The target is a DUF1508 domain-containing protein from Campylobacter: MAEFLIKDAKDGCKFDLLYDGHVLCTSEVYTSKAACKNGIESVAKNAALNKIEDQIAGGEKLNNPKFELYTDKADKVRFRLTASNGQIIAVSKDFEAKADALKVIELIVKQAAKAKIKEA

The starting antibody Fv, with each chain numbered sequentially: VH: QVQLVQSGAEVKKPGASVKVSCKAFGYNFTDRAIHWVRQAPGQGLEWVGWINTKSGKTNYAQKFQGRVTMTRDTSISTAYMELSRLRSDDTAVYYCARPNTNFYGSDIWGQGTMVTVSS VL: DIQMTQSPSSVSASVGDRVTIACRASESVLRYLNWYQQRPGKAPQLLIYAASRLLSGVPSRFSGSGSGTDFTLTINSLQPEDFATYYCQQSLDYPLTFGGGTKLEIK

Predicted structure:
């Protein structure tokens, strides 16, 4: 069961997208719950496009919105989702393998648009 | 017209090395990785590895780790695969290929380079 | 390594027939499954990517379906140029791996 969970954060609120209790991705901090709900809509819309730029292996640069798949400074795999203007609207945890990150992206693509919104 | 053109056939003795070239035409070479795939006579396809043509980063199948080196020269839009310590079961056609988009199959293939390893 | 098993290993069929080729992955590859056609003496040619998407220029008689571990390539109304060997390939995890191939022969 997928759900967006809006929760309190310092100086505002943020949301997680959960699937069966596991966090798939996390938003930035927003100044209000209304802004959080707009961010949720943005994640659901933009994730559904299923555009993934592989910055690890290299390949075609894609226009925003997109998922970006990259390695962090600790050489771990991560992804982020951008909106049309390039703003990062969701981020992942780190992963050991690219395949694991892609599995989470697949869940977000399939589930975000039908996920219910809950408040903590 | 997008194409990959490979160097010609090679005949080598066991223990030698071979270096196959793959020149890209009709697209910006650093926009896509190059994959290498081989096929022994009468056999199926086997992935050897890829090179990120912009950064030079590589990923090799474990069975070739330590024997294969993939490089590129961006000034002439050419990728290379070098295989060392050749043995008879390295006899195969070696293909370079360009991925269609990120994560998906290769839509452009070189013509193949036959490498024959015989005593 | 993710192993890819194709069946059948060969099939005889006539022009106009419908042929179905199966590909099974040893673990889920999501939709990262590609199909290639290889004619004798030629490089492989991509037909289908992301399990079901036809590459531009590929005839509509080719179709792909499936996700996870079980995938199918279907060729409707075989044409003379379709007699070739077909390979599936997963592109989720390294090393990238191919199925053993299915040789489609004229009856």

All structures and substitution effects here come from computational predictions, not measurements.

Problem: Does alanine in place of light Asp93 weaken predicted binding?

Solution: No, it strengthens it, and this variant becomes the current lead. Aspartate rests against target Ala99, which alanine only grazes. Removing a charge beside this nonpolar helix residue may help.

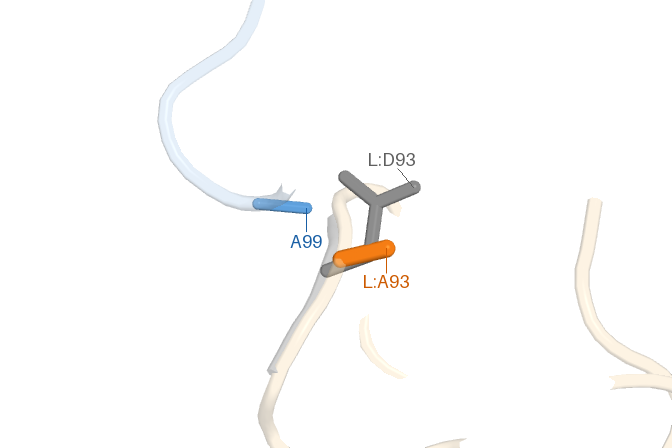
Alanine (orange) in place of light Asp93 (gray), with target Ala99 (blue). Only one of the repeated predictions is pictured each time, with dashes for its possible hydrogen bonds; only those that persist from model to model count as bonds in the text.

Problem: With tyrosine in place of heavy Asp31 and arginine in place of heavy Asn102, is the binder expected to attach better?

Solution: No, far less well. In the current lead, Asp31 shares a backbone hydrogen bond with target Glu60, and Asn102 brushes target Ile52. The variant cannot be placed reliably, so its contacts offer no explanation.

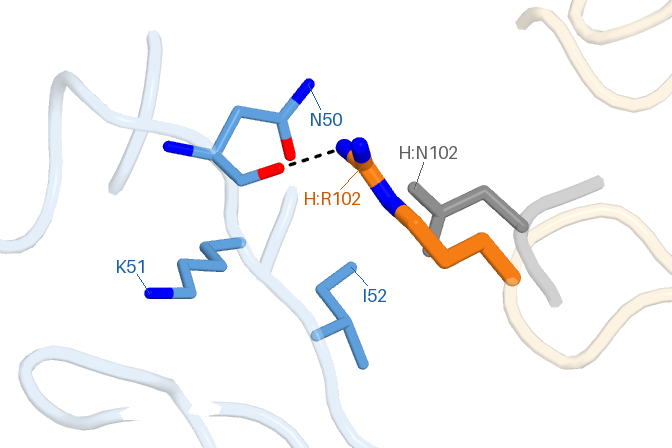
Arginine in place of heavy Asn102, with target Asn50, Lys51 and Ile52.

Problem: If we put tyrosine in place of heavy Asp31 and glutamate in place of heavy Pro99, do we lose predicted affinity?

Solution: No, we gain a great deal, and both substitutions join the current lead. Tyr31 trades the backbone bond for glancing contact with target Gly58, Gly59 and Glu60. Pro99 has no stable partner, while Glu99 lies near target Asp54, normally an unfavorable pairing of charges. The benefit may arise elsewhere: heavy Ala33 now meets target Ala57 and forms a backbone hydrogen bond with Gly58, and heavy Lys57 settles against target Ile56. Neither substitution can be credited alone.

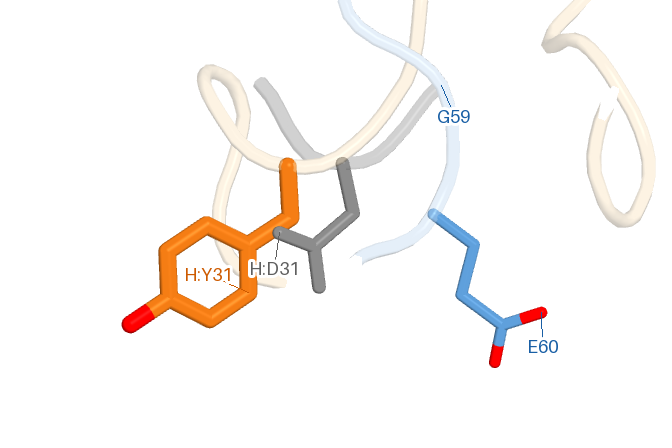
Tyrosine in place of heavy Asp31, with target Gly59 and Glu60.

Problem: Is the variant with threonine in place of heavy Asn52 and valine in place of light Tyr32 predicted to bind less well than the current lead?

Solution: Yes, far less well. Asn52 hydrogen-bonds to the backbone of target Ile56 and touches Ala57, while Tyr32 covers target Leu102. The beta-branched replacements may lack the reach, though there is no dependable pose to confirm this.

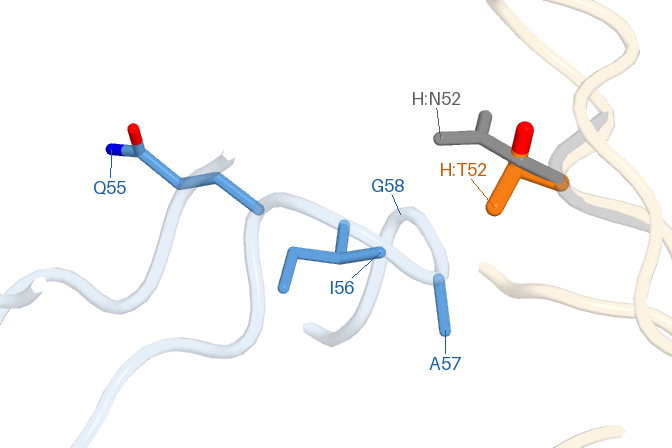
Threonine in place of heavy Asn52, overlaid on the current lead's pose, with target Gln55 to Gly58.

Problem: Does arginine in place of heavy Asn102, on its own, make the modelled binder less effective?

Solution: Yes, less effective. Asparagine nestles among target Ile52, Glu53, Asp54 and Gly59, hydrogen-bonding to the backbone of Asp54 and Glu60. Arginine, perhaps too long for that niche, bonds to target Asn50 instead. Despite new contacts from heavy Thr30 and Tyr31, the grip on the target's loop loosens: heavy Arg32 and Lys57 stop pressing on target Glu60 and Ile56, and heavy Ala33 loses its bond to target Gly58.

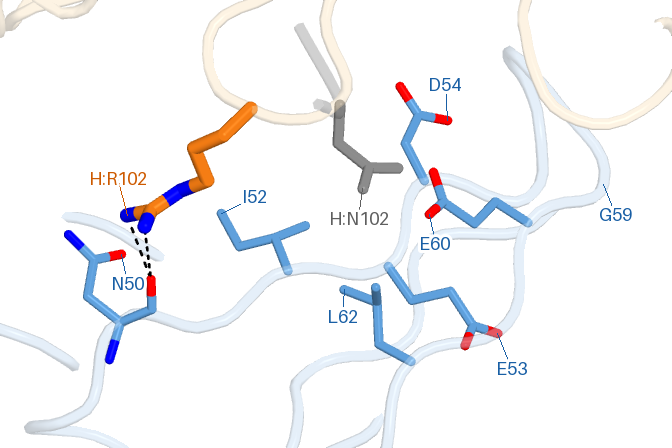
Arginine in place of heavy Asn102, with target Asn50, Ile52, Asp54 and Glu60.

Problem: With tyrosines in place of heavy Arg32 and heavy Lys54, does predicted attachment improve?

Solution: No, it is much poorer. Arg32's salt bridge to target Glu60 gives way to a hydrogen bond. Tyr54 removes a like charge near target Lys61 but finds no lasting partner. The binder shifts, and heavy Ala33 and Lys57 lose their loop contacts. The missing salt bridge is a plausible cause, but is not tested separately.

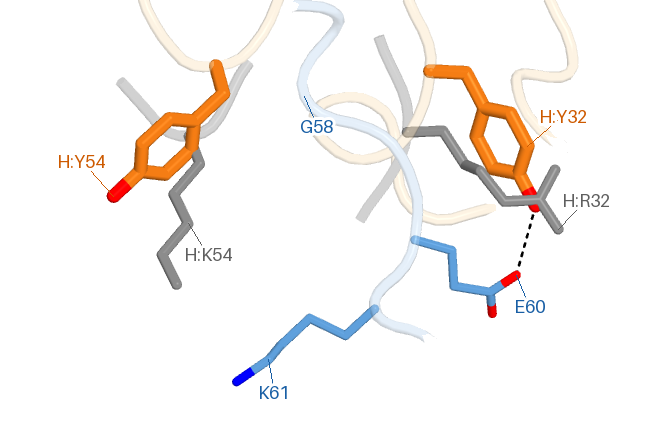
Tyrosines in place of heavy Arg32 and Lys54, with target Gly58, Glu60 and Lys61.

Problem: If we put histidine in place of light Tyr32 and lysine in place of light Tyr94, does computed affinity fall?

Solution: Yes, steeply. Tyr32 leans on target Leu102, and Tyr94 lies along target Lys98 and hydrogen-bonds to it. Histidine offers less nonpolar surface and lysine could repel Lys98, but without a trustworthy pose these remain guesses.

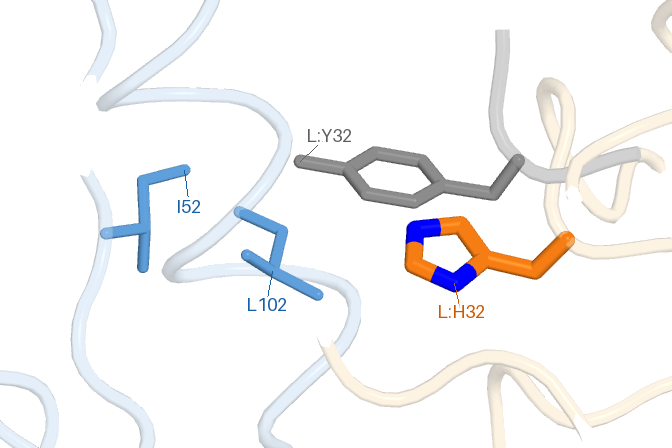
Histidine in place of light Tyr32, with target Ile52 and Leu102.

Problem: Is the variant with tyrosine in place of heavy Lys54 and arginine in place of heavy Asn102 expected to bind less well than the current lead?

Solution: Yes, much less well. The substitutions remove both the like charge near target Lys61 and the amide that bonds to the target's backbone, and no reliable arrangement emerges. Arginine alone is already a setback, so it probably contributes.

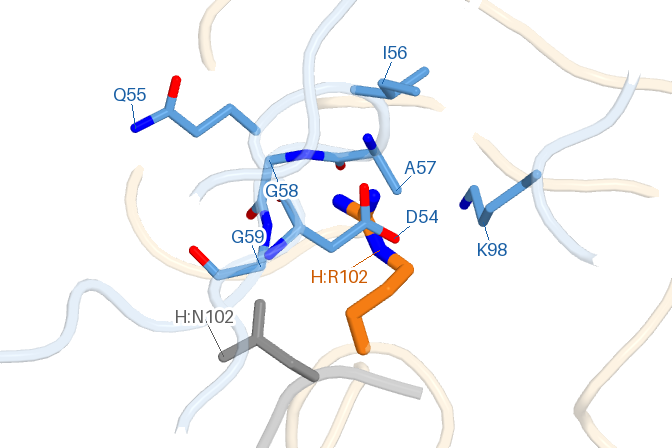
Arginine in place of heavy Asn102, overlaid on the current lead's pose, with target Asp54 to Gly59 and Lys98.

Problem: Does serine in place of light Arg31 make predicted binding less effective?

Solution: No, it is about equally effective, and the current lead stands. Arginine hydrogen-bonds to target Asn50, whereas serine makes no consistent contact, suggesting that this bond is dispensable.

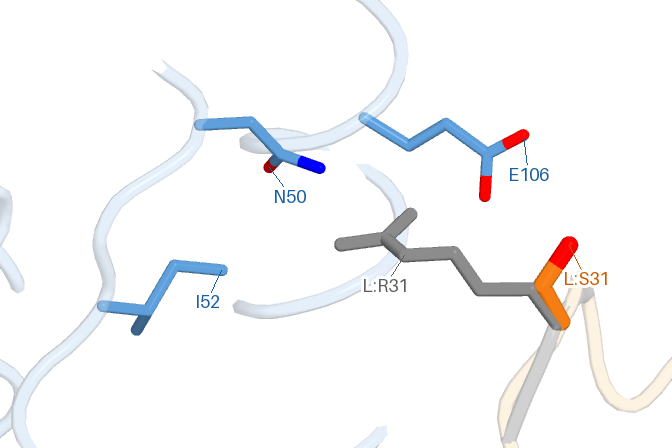
Serine in place of light Arg31, with target Asn50, Ile52 and Glu106.

Problem: With glutamine in place of heavy Asn102, does the modelled binder attach better?

Solution: No, it attaches less well. Glutamine keeps the amide but loses asparagine's packing and its bonds to the backbone of target Asp54 and Glu60. The loop grip slips as it does with arginine. Even one extra methylene seems too much.

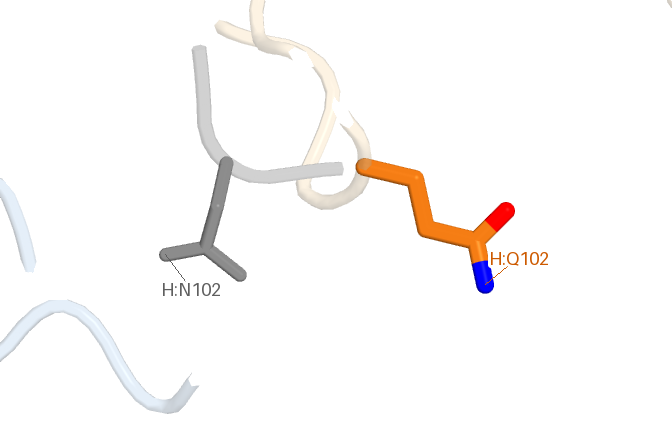
Glutamine in place of heavy Asn102, with the current lead overlaid on the variant's pose.

Problem: If we put asparagine in place of heavy Ser55, do we lose predicted affinity?

Solution: No, it is roughly kept, and the current lead is unchanged. Neither residue engages the target persistently, which probably explains this trial's result.

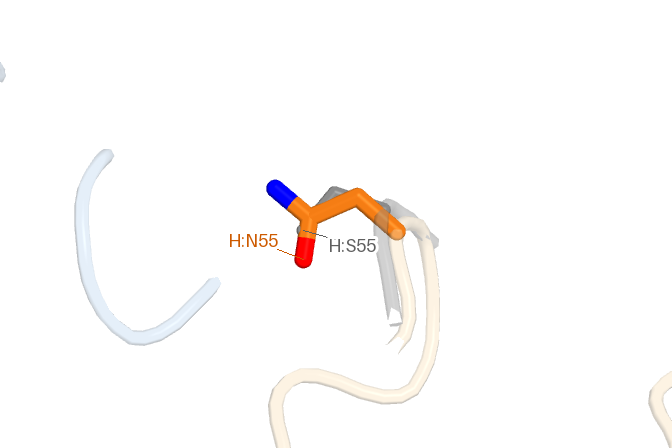
Asparagine in place of heavy Ser55, with no target residue near enough to draw.

Problem: Is the variant with arginine in place of heavy Asn102 and leucine in place of heavy Phe103 predicted to bind less well than the current lead?

Solution: Yes, by a wide margin. Arginine holds only target Glu60. Phenylalanine spans target Ile52, Asp54, Leu69, Lys98 and Leu102, but leucine misses Leu69 and Lys98. Since arginine alone costs less, poorer filling of this largely nonpolar patch probably adds to the loss.

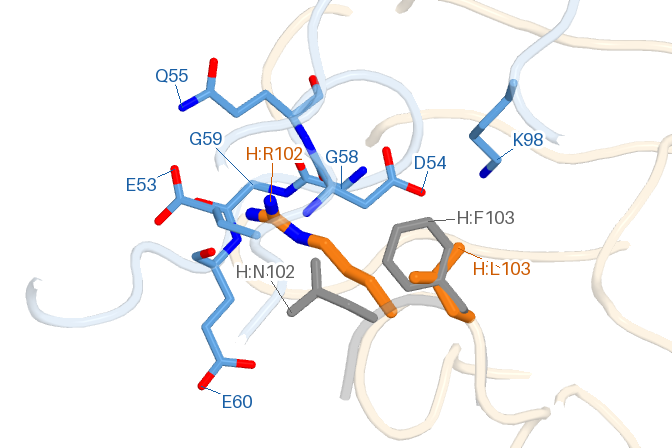
Arginine and leucine in place of heavy Asn102 and Phe103, with target Asp54, Glu60 and Lys98.

Problem: Does leucine in place of heavy Asn52 weaken computed binding?

Solution: Yes, greatly. Leucine is similar in size but cannot make the side-chain hydrogen bond to the backbone of target Ile56, and its pose is uncertain. The amide appears important, which also fits the threonine trial.

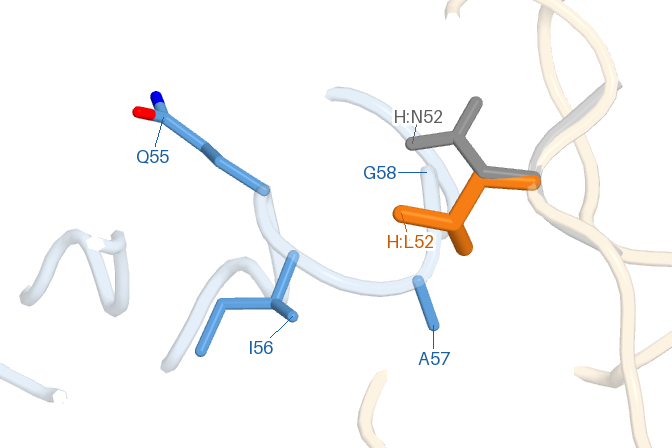
Leucine in place of heavy Asn52, overlaid on the current lead's pose, with target Gln55 to Gly58.

Problem: With asparagine in place of heavy Trp50 and aspartate in place of heavy Phe103, is attachment expected to improve?

Solution: No, it worsens sharply. Trp50 covers target Ile56 and Ala57, and Phe103 fills the patch around target Leu69. The variant has no convincing pose, perhaps because small polar groups cannot replace aromatic surfaces.

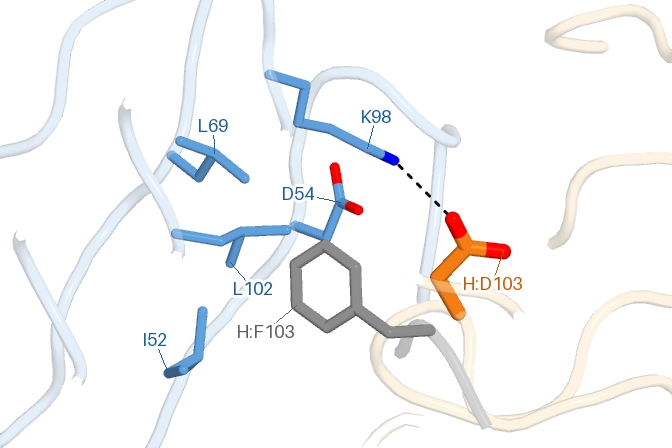
Aspartate in place of heavy Phe103, with target Ile52, Asp54, Leu69, Lys98 and Leu102.

Problem: If we put glutamate in place of heavy Phe103, does predicted affinity fall?

Solution: Yes, a long way. Glutamate forms a salt bridge with target Lys98 and touches Ala57, but sits near the negative Asp54 and abandons Ile52, Leu69 and Leu102. The loop grip also loosens. The salt bridge apparently cannot repay the lost hydrophobic packing.

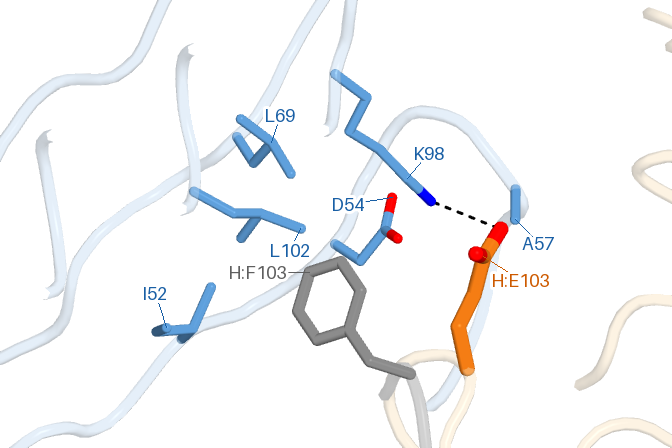
Glutamate in place of heavy Phe103, with target Ile52, Asp54, Ala57, Leu69, Lys98 and Leu102.

The best design, predicted to bind far better than the start, carries light Ala93, heavy Tyr31 and heavy Glu99: VH: QVQLVQSGAEVKKPGASVKVSCKAFGYNFTYRAIHWVRQAPGQGLEWVGWINTKSGKTNYAQKFQGRVTMTRDTSISTAYMELSRLRSDDTAVYYCARENTNFYGSDIWGQGTMVTVSS VL: DIQMTQSPSSVSASVGDRVTIACRASESVLRYLNWYQQRPGKAPQLLIYAASRLLSGVPSRFSGSGSGTDFTLTINSLQPEDFATYYCQQSLAYPLTFGGGTKLEIK

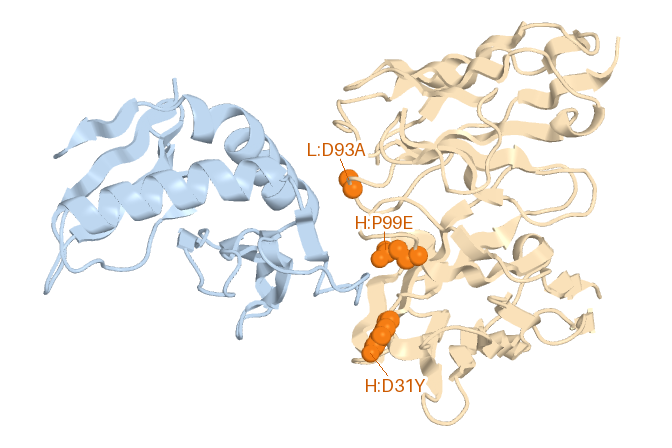
The final complex, with the target pale blue, the binder pale orange and the substituted side chains as orange spheres.

The predictions favor an aromatic ring at heavy 103 against target Ile52, Leu69 and Leu102, and asparagines at heavy 52 and 102 to bond with the target's backbone. They also favor alanine over aspartate at light 93, and the pairing of heavy Tyr31 with Glu99, which accompanies a closer hold on the target's Ile56 to Gly58. Heavy Arg32's positive charge and the rings of heavy Trp50, light Tyr32 and light Tyr94 look worth keeping, though each is only changed alongside another residue. Light 31 tolerates serine, and heavy 55 asparagine. The predictions argue against longer side chains at heavy 102, smaller or acidic ones at heavy 103, and losing the amide at heavy 52.